The target is a cysteine proteinase inhibitor from Pentapetalae.

Target sequence: MAAIVGGIHESQGSENSLEIEDLARFAVQEHNTKENAVLEFVRVVKTKQQVVSGTVYYLTIEATDGGQKKLFEAKVWVKPWLNFKEVQEFKPVADV

Starting antibody Fv, numbered sequentially along each chain: VH: QVQLVQSGAEVKKPGASVKVSCKASGYTSIFALYNWVRQAPGQGLEWMGWIDRNDGSTNYAQKVQGRVTMTADTSTSTAYMDLRSLRSDDTAVYYCARMALPIYGPGEIVWGQGTTVTVSS VL: DIVMTQTPLSLSVTPGQPASISCKSSQSLLFKKGITALYWYLQKPGQPPQLLIYKASNRASGVPDRFSGSGSGTDFTLKISRVEAEDVGIYYCMQTLEPPFTFGQGTKVEIK

The two are predicted to dock like this:
């Protein structure tokens, strides 16, 4: 579990949205594997981040579940110096 | 592929400051840390600290805490290390090293060519 | 701080023969199952360090398969199955479990 160092902030790296999208796809794929689910990634709706030991990304992800668009929140912990990423939480939220 | 190009050699007097730049060319990831590592003549490698490219947070080695400021300019893909109150034992080659985590594939560390900083009276 | 100790500090090898470098850490470098925060670098004369091995045993892109890393916990080994002239330089292990990141003292590899 990461130690919290700072507050949650909206991400500034819009020029790196491909990397955020790839992180979100990773989260959806991990969820599908863990829960034997078949979500299909659509897009990242919102990104927040928090400095800890590394960074925790809070991603609001739109994905289809059985053809229906739904929103999910994923909490992904990243430590680049360890070549490490881990989905800590993946949960549904409101429909879009 | 990412390449790091550092600013040129510097000769400084004790008490001065030096600011070394490290420009990344090619693809740059938000999952990157720019580390600064120095090597005194004939000595091993010494980690000085990092700056997180994405959120600007820093972590400094205790030996240089209070004398160093690391910054990053995302618009130019350039990291900077500003070392103040120079002493003769700060004479070294200063390297930047980018640690990046692509979402798929292995993490990579890429090093700049080094910047020689000489501190002498 | 995590102390990294390399042995030997100097190694003279006949071309084509194997070489082995040991690195020991003052504490375990295991972060999570499958992640050991140990890296190996080669610094060739006049050049910056270049990555050889990440996570103790994984070769970096473009690194010949004559290089291999092994070990876990606190004891790590870099092996070169057949040393070539281009392998001359100083080898460093580095831990990245936690800052401050620390290096071993270096092992100078020379050709006889």
């Amino acid at each position: 579990m990461a130690a919290i160092v700072g507050g949650i902030h909206e991400s500034q790296g819009s020029e790196n949205s491909l990397e955020i999208e790839d992180l979100a796809r990773f989260a959806v794929q991990e969820h599908n594997t863990k829960e034997n689910a078949v979500l299909e990634f659509v897009r990242v709706v919102k990104t927040k981040q928090q400095v800890v030991s590394g960074t925790v990304y809070y991603l609001t992800i739109e994905a289809t579940d059985g053809g229906q668009k739904k929103l999910f929140e994923a909490k992904v912990w990243v430590k680049p110096w360890l070549n490490f990423k881990e989905v800590q939480e993946f949960k549904p939220v409101a429909d879009v | 592929q990412v390449q790091l190009v550092q600013s040129g050699a510097e000769v400084k007097k004790p008490g001065a400051s030096v600011k070394v730049s490290c420009k990344a060319s090619g693809y740059t990831s938000i999952f990157a840390l720019y580390n600064w590592v120095r090597q005194a003549p004939g000595q091993g490698l010494e980690w000085m600290g990092w700056i997180d490219r994405n959120d600007g947070s820093t972590n400094y080695a205790q030996k240089v805490q209070g004398r160093v400021t690391m910054t990053a300019d995302t618009s130019t893909s350039t990291a900077y290390m500003d070392l103040r109150s120079l002493r003769s034992d700060d004479t070294a080659v200063y390297y930047c090293a980018r640690m990046a985590l692509p979402i798929y594939g292995p993490g990579e560390i890429v090093w700049g060519q080094g910047t020689t900083v000489t501190v002498s009276s | 701080d995590i102390v990294m100790t390399q042995t030997p500090l100097s190694l003279s090898v006949t071309p084509g023969q194997p070489a082995s470098i040991s690195c020991k850490s003052s504490q375990s470098l295991l972060f999570k199952k499958g992640i050991t925060a140990l890296y190996w670098y080669l610094q060739k004369p006049g050049q910056p360090p270049q990555l050889l091995i990440y996570k103790a045993s994984n070769r970096a892109s473009g690194v010949p398969d004559r290089f291999s890393g092994s070990g876990s916990g606190t004891d790590f080994t870099l092996k070169i199955s057949r040393v070539e002239a281009e392998d001359v330089g100083i080898y460093y292990c580095m831990q990245t479990l936690e800052p401050p990141f620390t290096f071993g003292q270096g092992t100078k590899v020379e050709i006889k």

All structures here are computer-generated, and the effects on binding are predicted from them rather than measured.

## Round 1

How does heavy-chain Tyr104Glu + light-chain Phe31Glu fare against the starting design? It is predicted to fare worse.

Light-chain Phe31 sits against the target's Trp77, Lys79, Leu82 and Phe84, while heavy-chain Tyr104 only grazes target Asp22. Neither glutamate can be placed reliably. A charge probably suits that largely hydrophobic patch poorly, though an acid near Asp22 could also hurt.

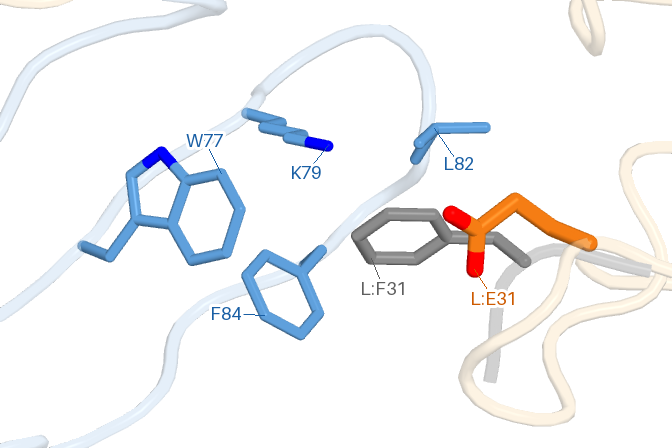
Light-chain Phe31Glu, old side chain gray and new orange, with target Trp77, Lys79, Leu82 and Phe84 in blue. The close-ups each come from a single predicted structure, whose polar contacts are dashed; the text goes by what most predictions agree on, which may be fewer bonds.

## Round 2

Does heavy-chain Leu33Glu + Gly105Leu bind more tightly or more loosely than the start? More loosely, by prediction.

Heavy-chain Leu33 rests on target Trp81, and heavy-chain Gly105 brushes target Asn83. The positions of both new side chains are uncertain. Charge beside the tryptophan or bulk in place of a flexible glycine could be responsible.

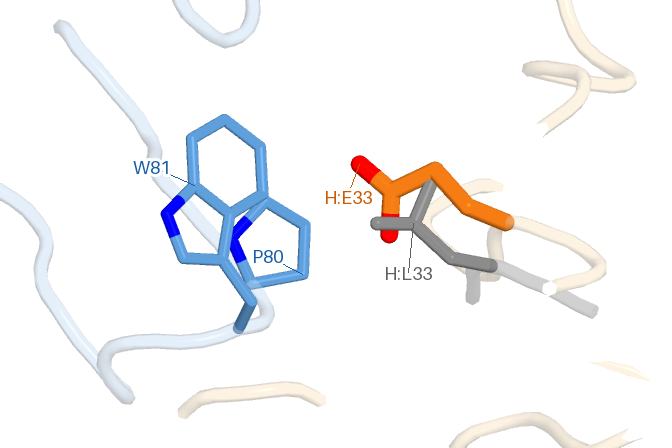
Heavy-chain Leu33Glu with target Pro80 and Trp81.

## Round 3

How would heavy-chain Asp55Asn change the interaction? It is expected to strengthen it, and the replacement is kept.

Like the aspartate, the asparagine lies against target Val51, but it adds hydrogen bonds to target Gln49 and Thr55. An amide can donate hydrogen bonds as well as accept them, which may help in this setting.

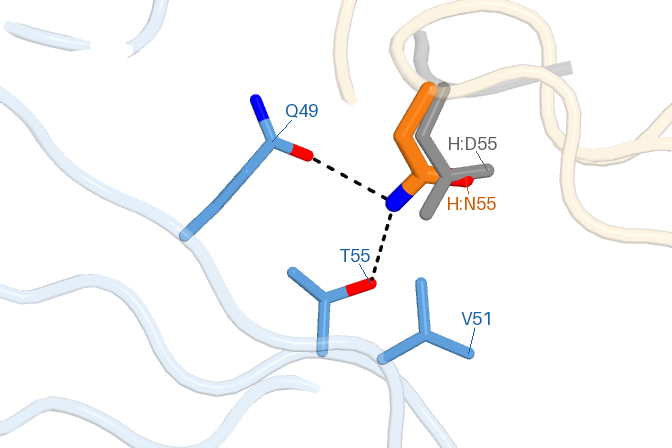
Heavy-chain Asp55Asn with target Gln49, Val51 and Thr55.

## Round 4

How does light-chain Ile35Met compare with the best design so far? The two fare about equally in the prediction, so isoleucine stays.

Either hydrophobic side chain covers target Phe84. Nearby, light-chain Phe31 loses contact with target Trp77 and Lys79, at no evident overall cost.

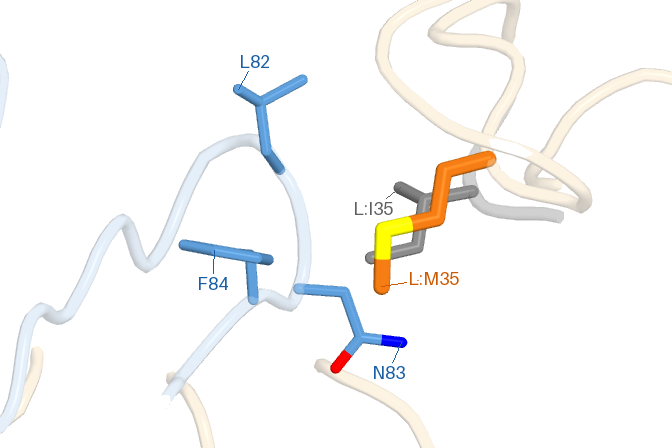
Light-chain Ile35Met with target Leu82, Asn83 and Phe84.

## Round 5

Is binding tighter or looser with heavy-chain Asn55Tyr? Modelled binding is looser, and asparagine remains.

The tyrosine still meets target Val51 and reaches further, hydrogen-bonding to target His9 and the Gly7 backbone. However, the bonds to target Gln49 and Thr55 disappear, as does a backbone hydrogen bond between heavy-chain Ile103 and target Lys85. A short polar side chain seems to fit this strand surface better.

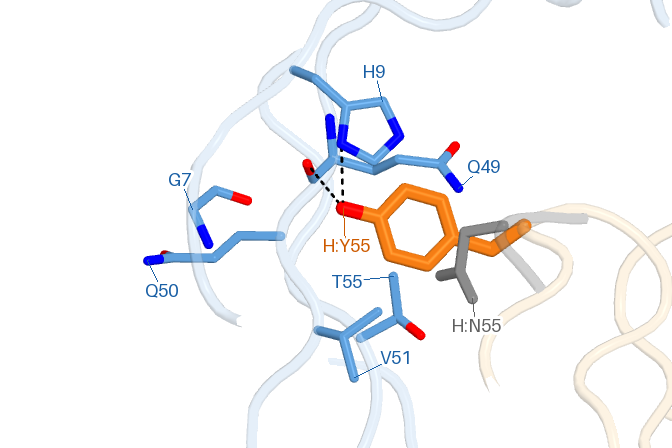
Heavy-chain Asn55Tyr with target Gly7, His9, Gln49, Val51 and Thr55.

## Round 6

What would light-chain Phe31Ile do to the interaction? It is predicted to weaken it, and is set aside.

The phenylalanine spans target Trp77, Lys79, Leu82 and Phe84, whereas isoleucine reaches only Leu82. Other light-chain contacts go too: the Lys32 salt bridge to target Glu86, Ile35 against target Phe84, and the Thr96 bond to the target's Trp81 backbone. Hydrophobicity alone appears insufficient, and the broad ring may help seat its neighbours.

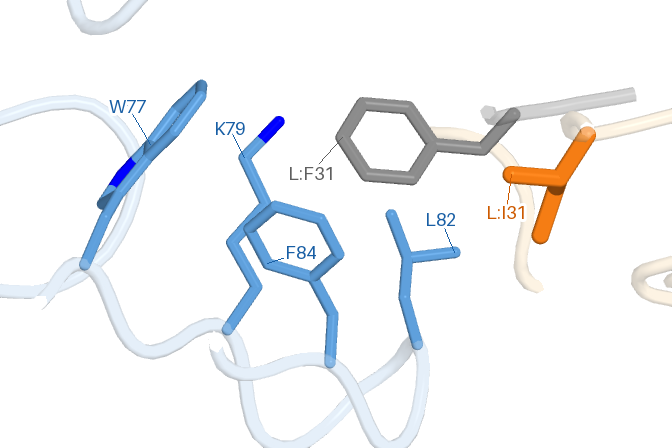
Light-chain Phe31Ile with target Trp77, Lys79, Leu82 and Phe84.

## Round 7

How does heavy-chain Gly107Tyr fare? It is computed to fare better than the best design so far, and is carried forward.

Glycine scarcely reaches target Asn83. Tyrosine lies against it and hydrogen-bonds to the backbone of target Pro80, while heavy-chain Leu101 gains contact with target Phe84. The ring probably fills unused space beside this target loop, with its hydroxyl available for polar contacts.

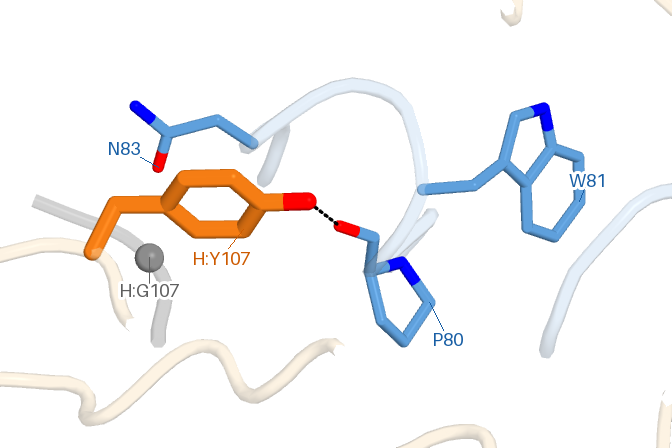
Heavy-chain Gly107Tyr with target Pro80, Trp81 and Asn83.

## Round 8

Does heavy-chain Thr28Glu tighten or loosen binding? Neither: predicted binding is about the same, so threonine stays.

Both residues merely skim target Glu19. The position is probably too peripheral for the added negative charge to matter.

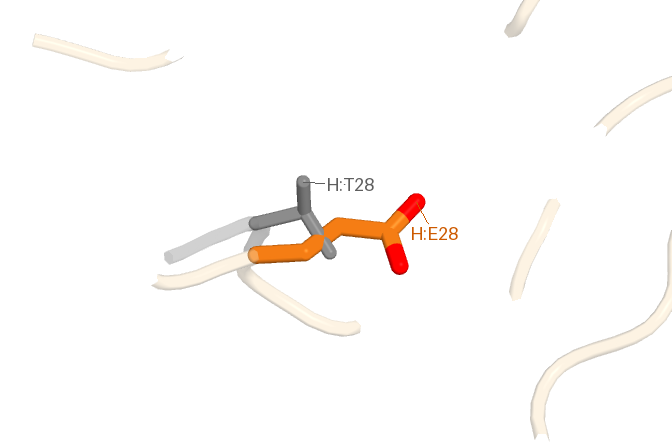
Heavy-chain Thr28Glu, with no target residue near enough to be drawn.

## Round 9

How would heavy-chain Phe31Met + Arg53Ala affect the interaction? Little change is expected, and the pair is not kept.

Methionine covers target Glu19, Ile20, Leu23 and Tyr57 as phenylalanine does, suggesting that another large hydrophobic residue can serve here. Alanine gives up only the arginine's faint touch on target Asn16. Elsewhere, contacts come and go: heavy-chain Ile103, for example, trades target Lys85 for Leu18 and Glu19.

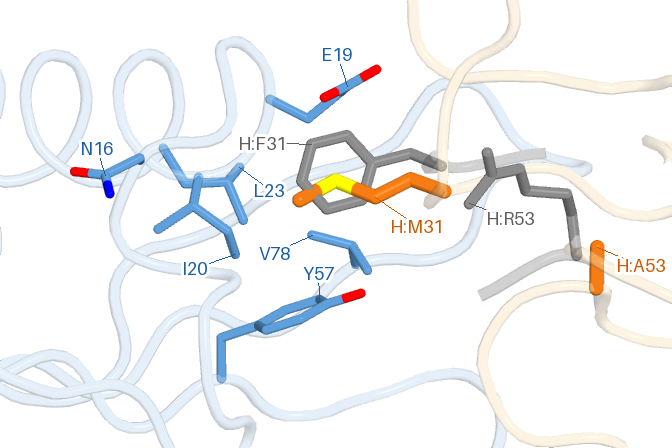
Heavy-chain Phe31Met + Arg53Ala with target Asn16, Glu19, Ile20, Leu23 and Tyr57.

## Round 10

How does heavy-chain Leu33Ile measure up to the best design so far? It fares better in the prediction and is adopted.

Leucine touches target Pro80 and Trp81, while isoleucine retains only Trp81. Heavy-chain Leu101 also leaves Pro80. Branching nearer the backbone might improve the fit, but the contacts do not explain the gain.

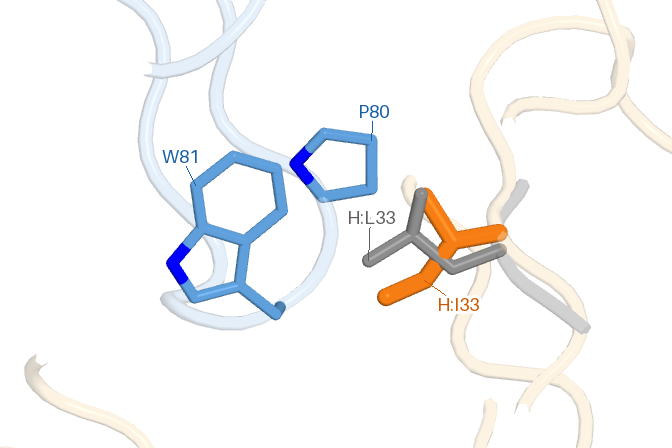
Heavy-chain Leu33Ile with target Pro80 and Trp81.

## Round 11

Would heavy-chain Phe31Ala hold the target more tightly or more loosely? More loosely, as modelled, so phenylalanine stays.

The ring bridges the target's helix, at Glu19, Ile20 and Leu23, and its strands, at Tyr57 and Val78. Alanine only grazes target Tyr57, Val78 and Pro80. Although other residues pick up some packing, heavy-chain Asn54 loses its hydrogen bond to target Tyr57, and heavy-chain Asn55 those to target Gln49 and Thr55. Bulk here likely fills the hydrophobic patch and supports the adjacent polar contacts.

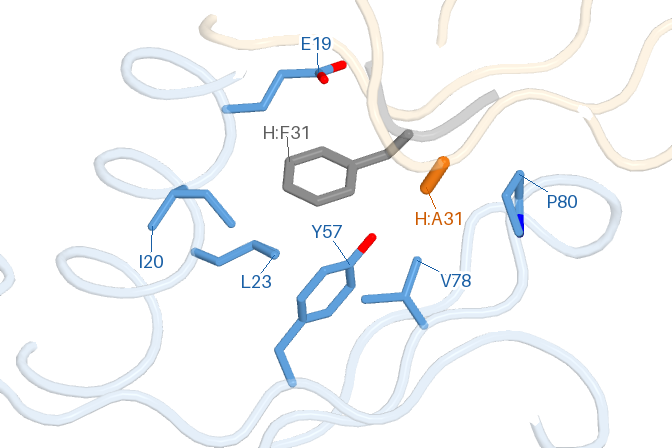
Heavy-chain Phe31Ala with target Glu19, Ile20, Leu23, Tyr57 and Val78.

## Round 12

What effect would light-chain Ile35Phe have? The computed interaction is about as strong, and isoleucine is retained.

The ring preserves the contact with target Phe84 and adds one with Asn83. Since methionine also does about as well, this position seems tolerant of different hydrophobic shapes.

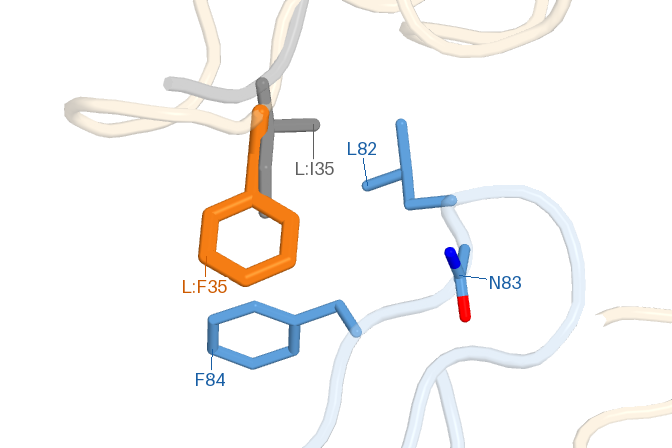
Light-chain Ile35Phe with target Leu82, Asn83 and Phe84.

## Round 13

How does heavy-chain Ser29Asn + Pro102Val fare? It is predicted to outdo the best design so far, and both replacements go forward.

Asparagine settles against target Glu19, which serine hardly reaches. Neither proline nor valine makes a lasting target contact, but removing proline may let the binder's loop adjust, as heavy-chain Tyr104 now meets target Phe26. Meanwhile, heavy-chain Asn55 loses its bond to target Gln49, and heavy-chain Ser57 leaves target Val51. Neither replacement can be credited alone.

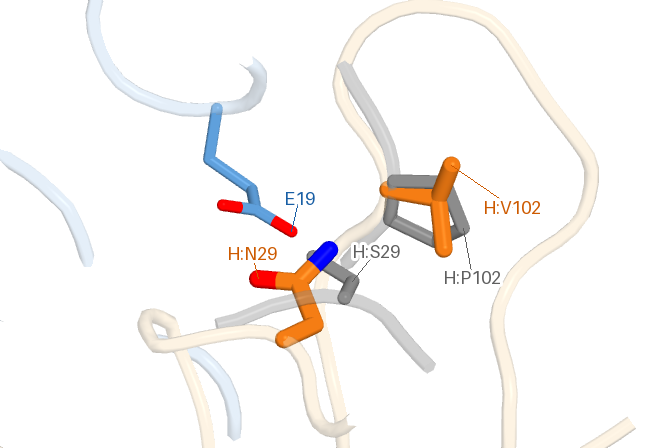
Heavy-chain Ser29Asn + Pro102Val with target Glu19.

## Round 14

Does heavy-chain Asn55Asp, which restores the starting residue, make binding tighter or looser? It is expected to bind about as well, so asparagine stays.

Both residues now touch target Val51 and hydrogen-bond to target Thr55. Asparagine's advantage in round 3 may have depended on bonds that no longer distinguish the two. The value of a replacement can shift with its surroundings.

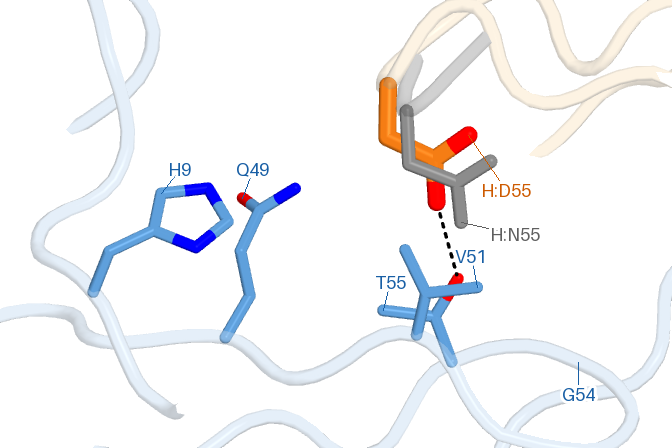
Heavy-chain Asn55Asp with target Gln49, Val51 and Thr55.

## Round 15

How would heavy-chain Ile103Asp alter the interaction? The prediction is that it weakens it, so it is dropped.

Isoleucine nestles against target Asp22, Leu23 and Lys85. Aspartate forms a salt bridge with Lys85 but brings its negative charge close to Asp22, which also loses contact with heavy-chain Tyr104. Repulsion and lost packing probably outweigh the bridge and the hydrogen bonds gained elsewhere.

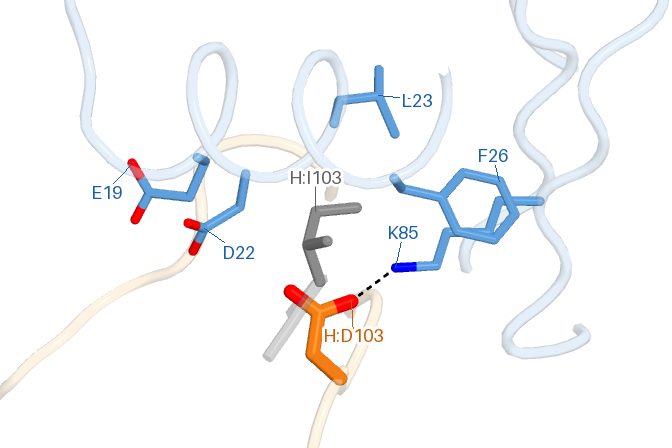
Heavy-chain Ile103Asp with target Asp22, Leu23 and Lys85.

## Round 16

How does heavy-chain Asn54Arg + light-chain Phe101Ile compare with the best design so far? It is computed to fare worse, and neither replacement is kept.

Arginine preserves the asparagine's hydrogen bonds to target Gln49 and Tyr57 and adds others to target Ser11 and Ser14. Isoleucine, however, loses the phenylalanine's contact with target Trp81, and light-chain Tyr39 no longer bonds to that residue's backbone. Uncovering Trp81 is a plausible cause, though the arginine may share the blame.

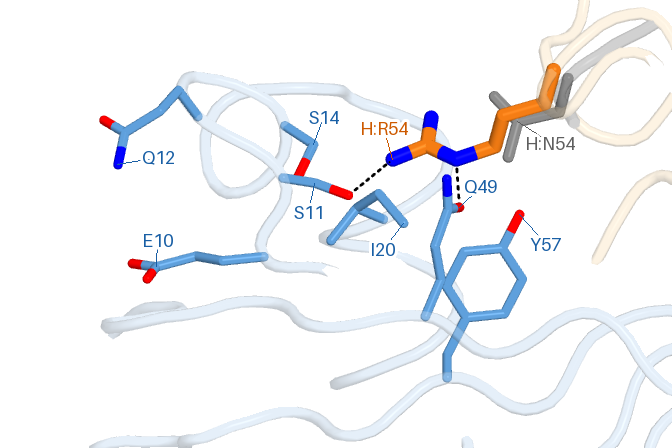
Heavy-chain Asn54Arg with target Ser11, Ser14, Gln49 and Tyr57.

## What the predictions favor

The best design overall comes from round 13 and carries heavy-chain Ser29Asn + Leu33Ile + Asp55Asn + Pro102Val + Gly107Tyr. It is predicted to fare far better than the start, with moderate confidence in its modelled interface.

Final sequence: VH: QVQLVQSGAEVKKPGASVKVSCKASGYTNIFAIYNWVRQAPGQGLEWMGWIDRNNGSTNYAQKVQGRVTMTADTSTSTAYMDLRSLRSDDTAVYYCARMALVIYGPYEIVWGQGTTVTVSS VL: DIVMTQTPLSLSVTPGQPASISCKSSQSLLFKKGITALYWYLQKPGQPPQLLIYKASNRASGVPDRFSGSGSGTDFTLKISRVEAEDVGIYYCMQTLEPPFTFGQGTKVEIK

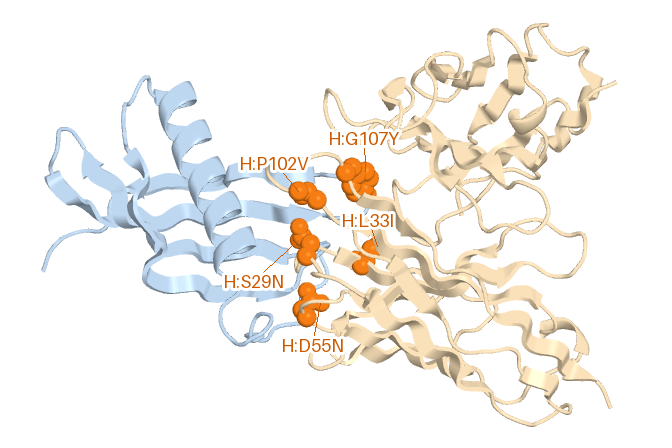
The final complex, target pale blue and binder pale orange, with side chains that differ from the start as orange spheres.

The predictions favor enclosing the target's Trp81 loop. Heavy-chain Ile33, Trp50 and Met99 and light-chain Phe101 supply hydrophobic surface, while heavy-chain Tyr107 and light-chain Tyr39 and Thr96 hydrogen-bond to the loop's backbone. Around target Phe84, they favor an aromatic ring at light-chain position 31 and accept various hydrophobic residues at 35.

Along the target's helix, they favor a large hydrophobic side chain at heavy-chain position 31 and a nonpolar one at 103, with heavy-chain Tyr27 and Tyr104 adding hydrogen bonds. On the strands, short polar residues at heavy-chain positions 54 and 55 suit target Gln49, Thr55 and Tyr57.

They disfavor a much smaller residue at heavy-chain position 31, isoleucine at light-chain position 31, a bulky ring at heavy-chain position 55 and an acid beside target Asp22. Paired replacements also suggest, less firmly, avoiding negative charge or lost aromatic cover around target Trp81 and Phe84.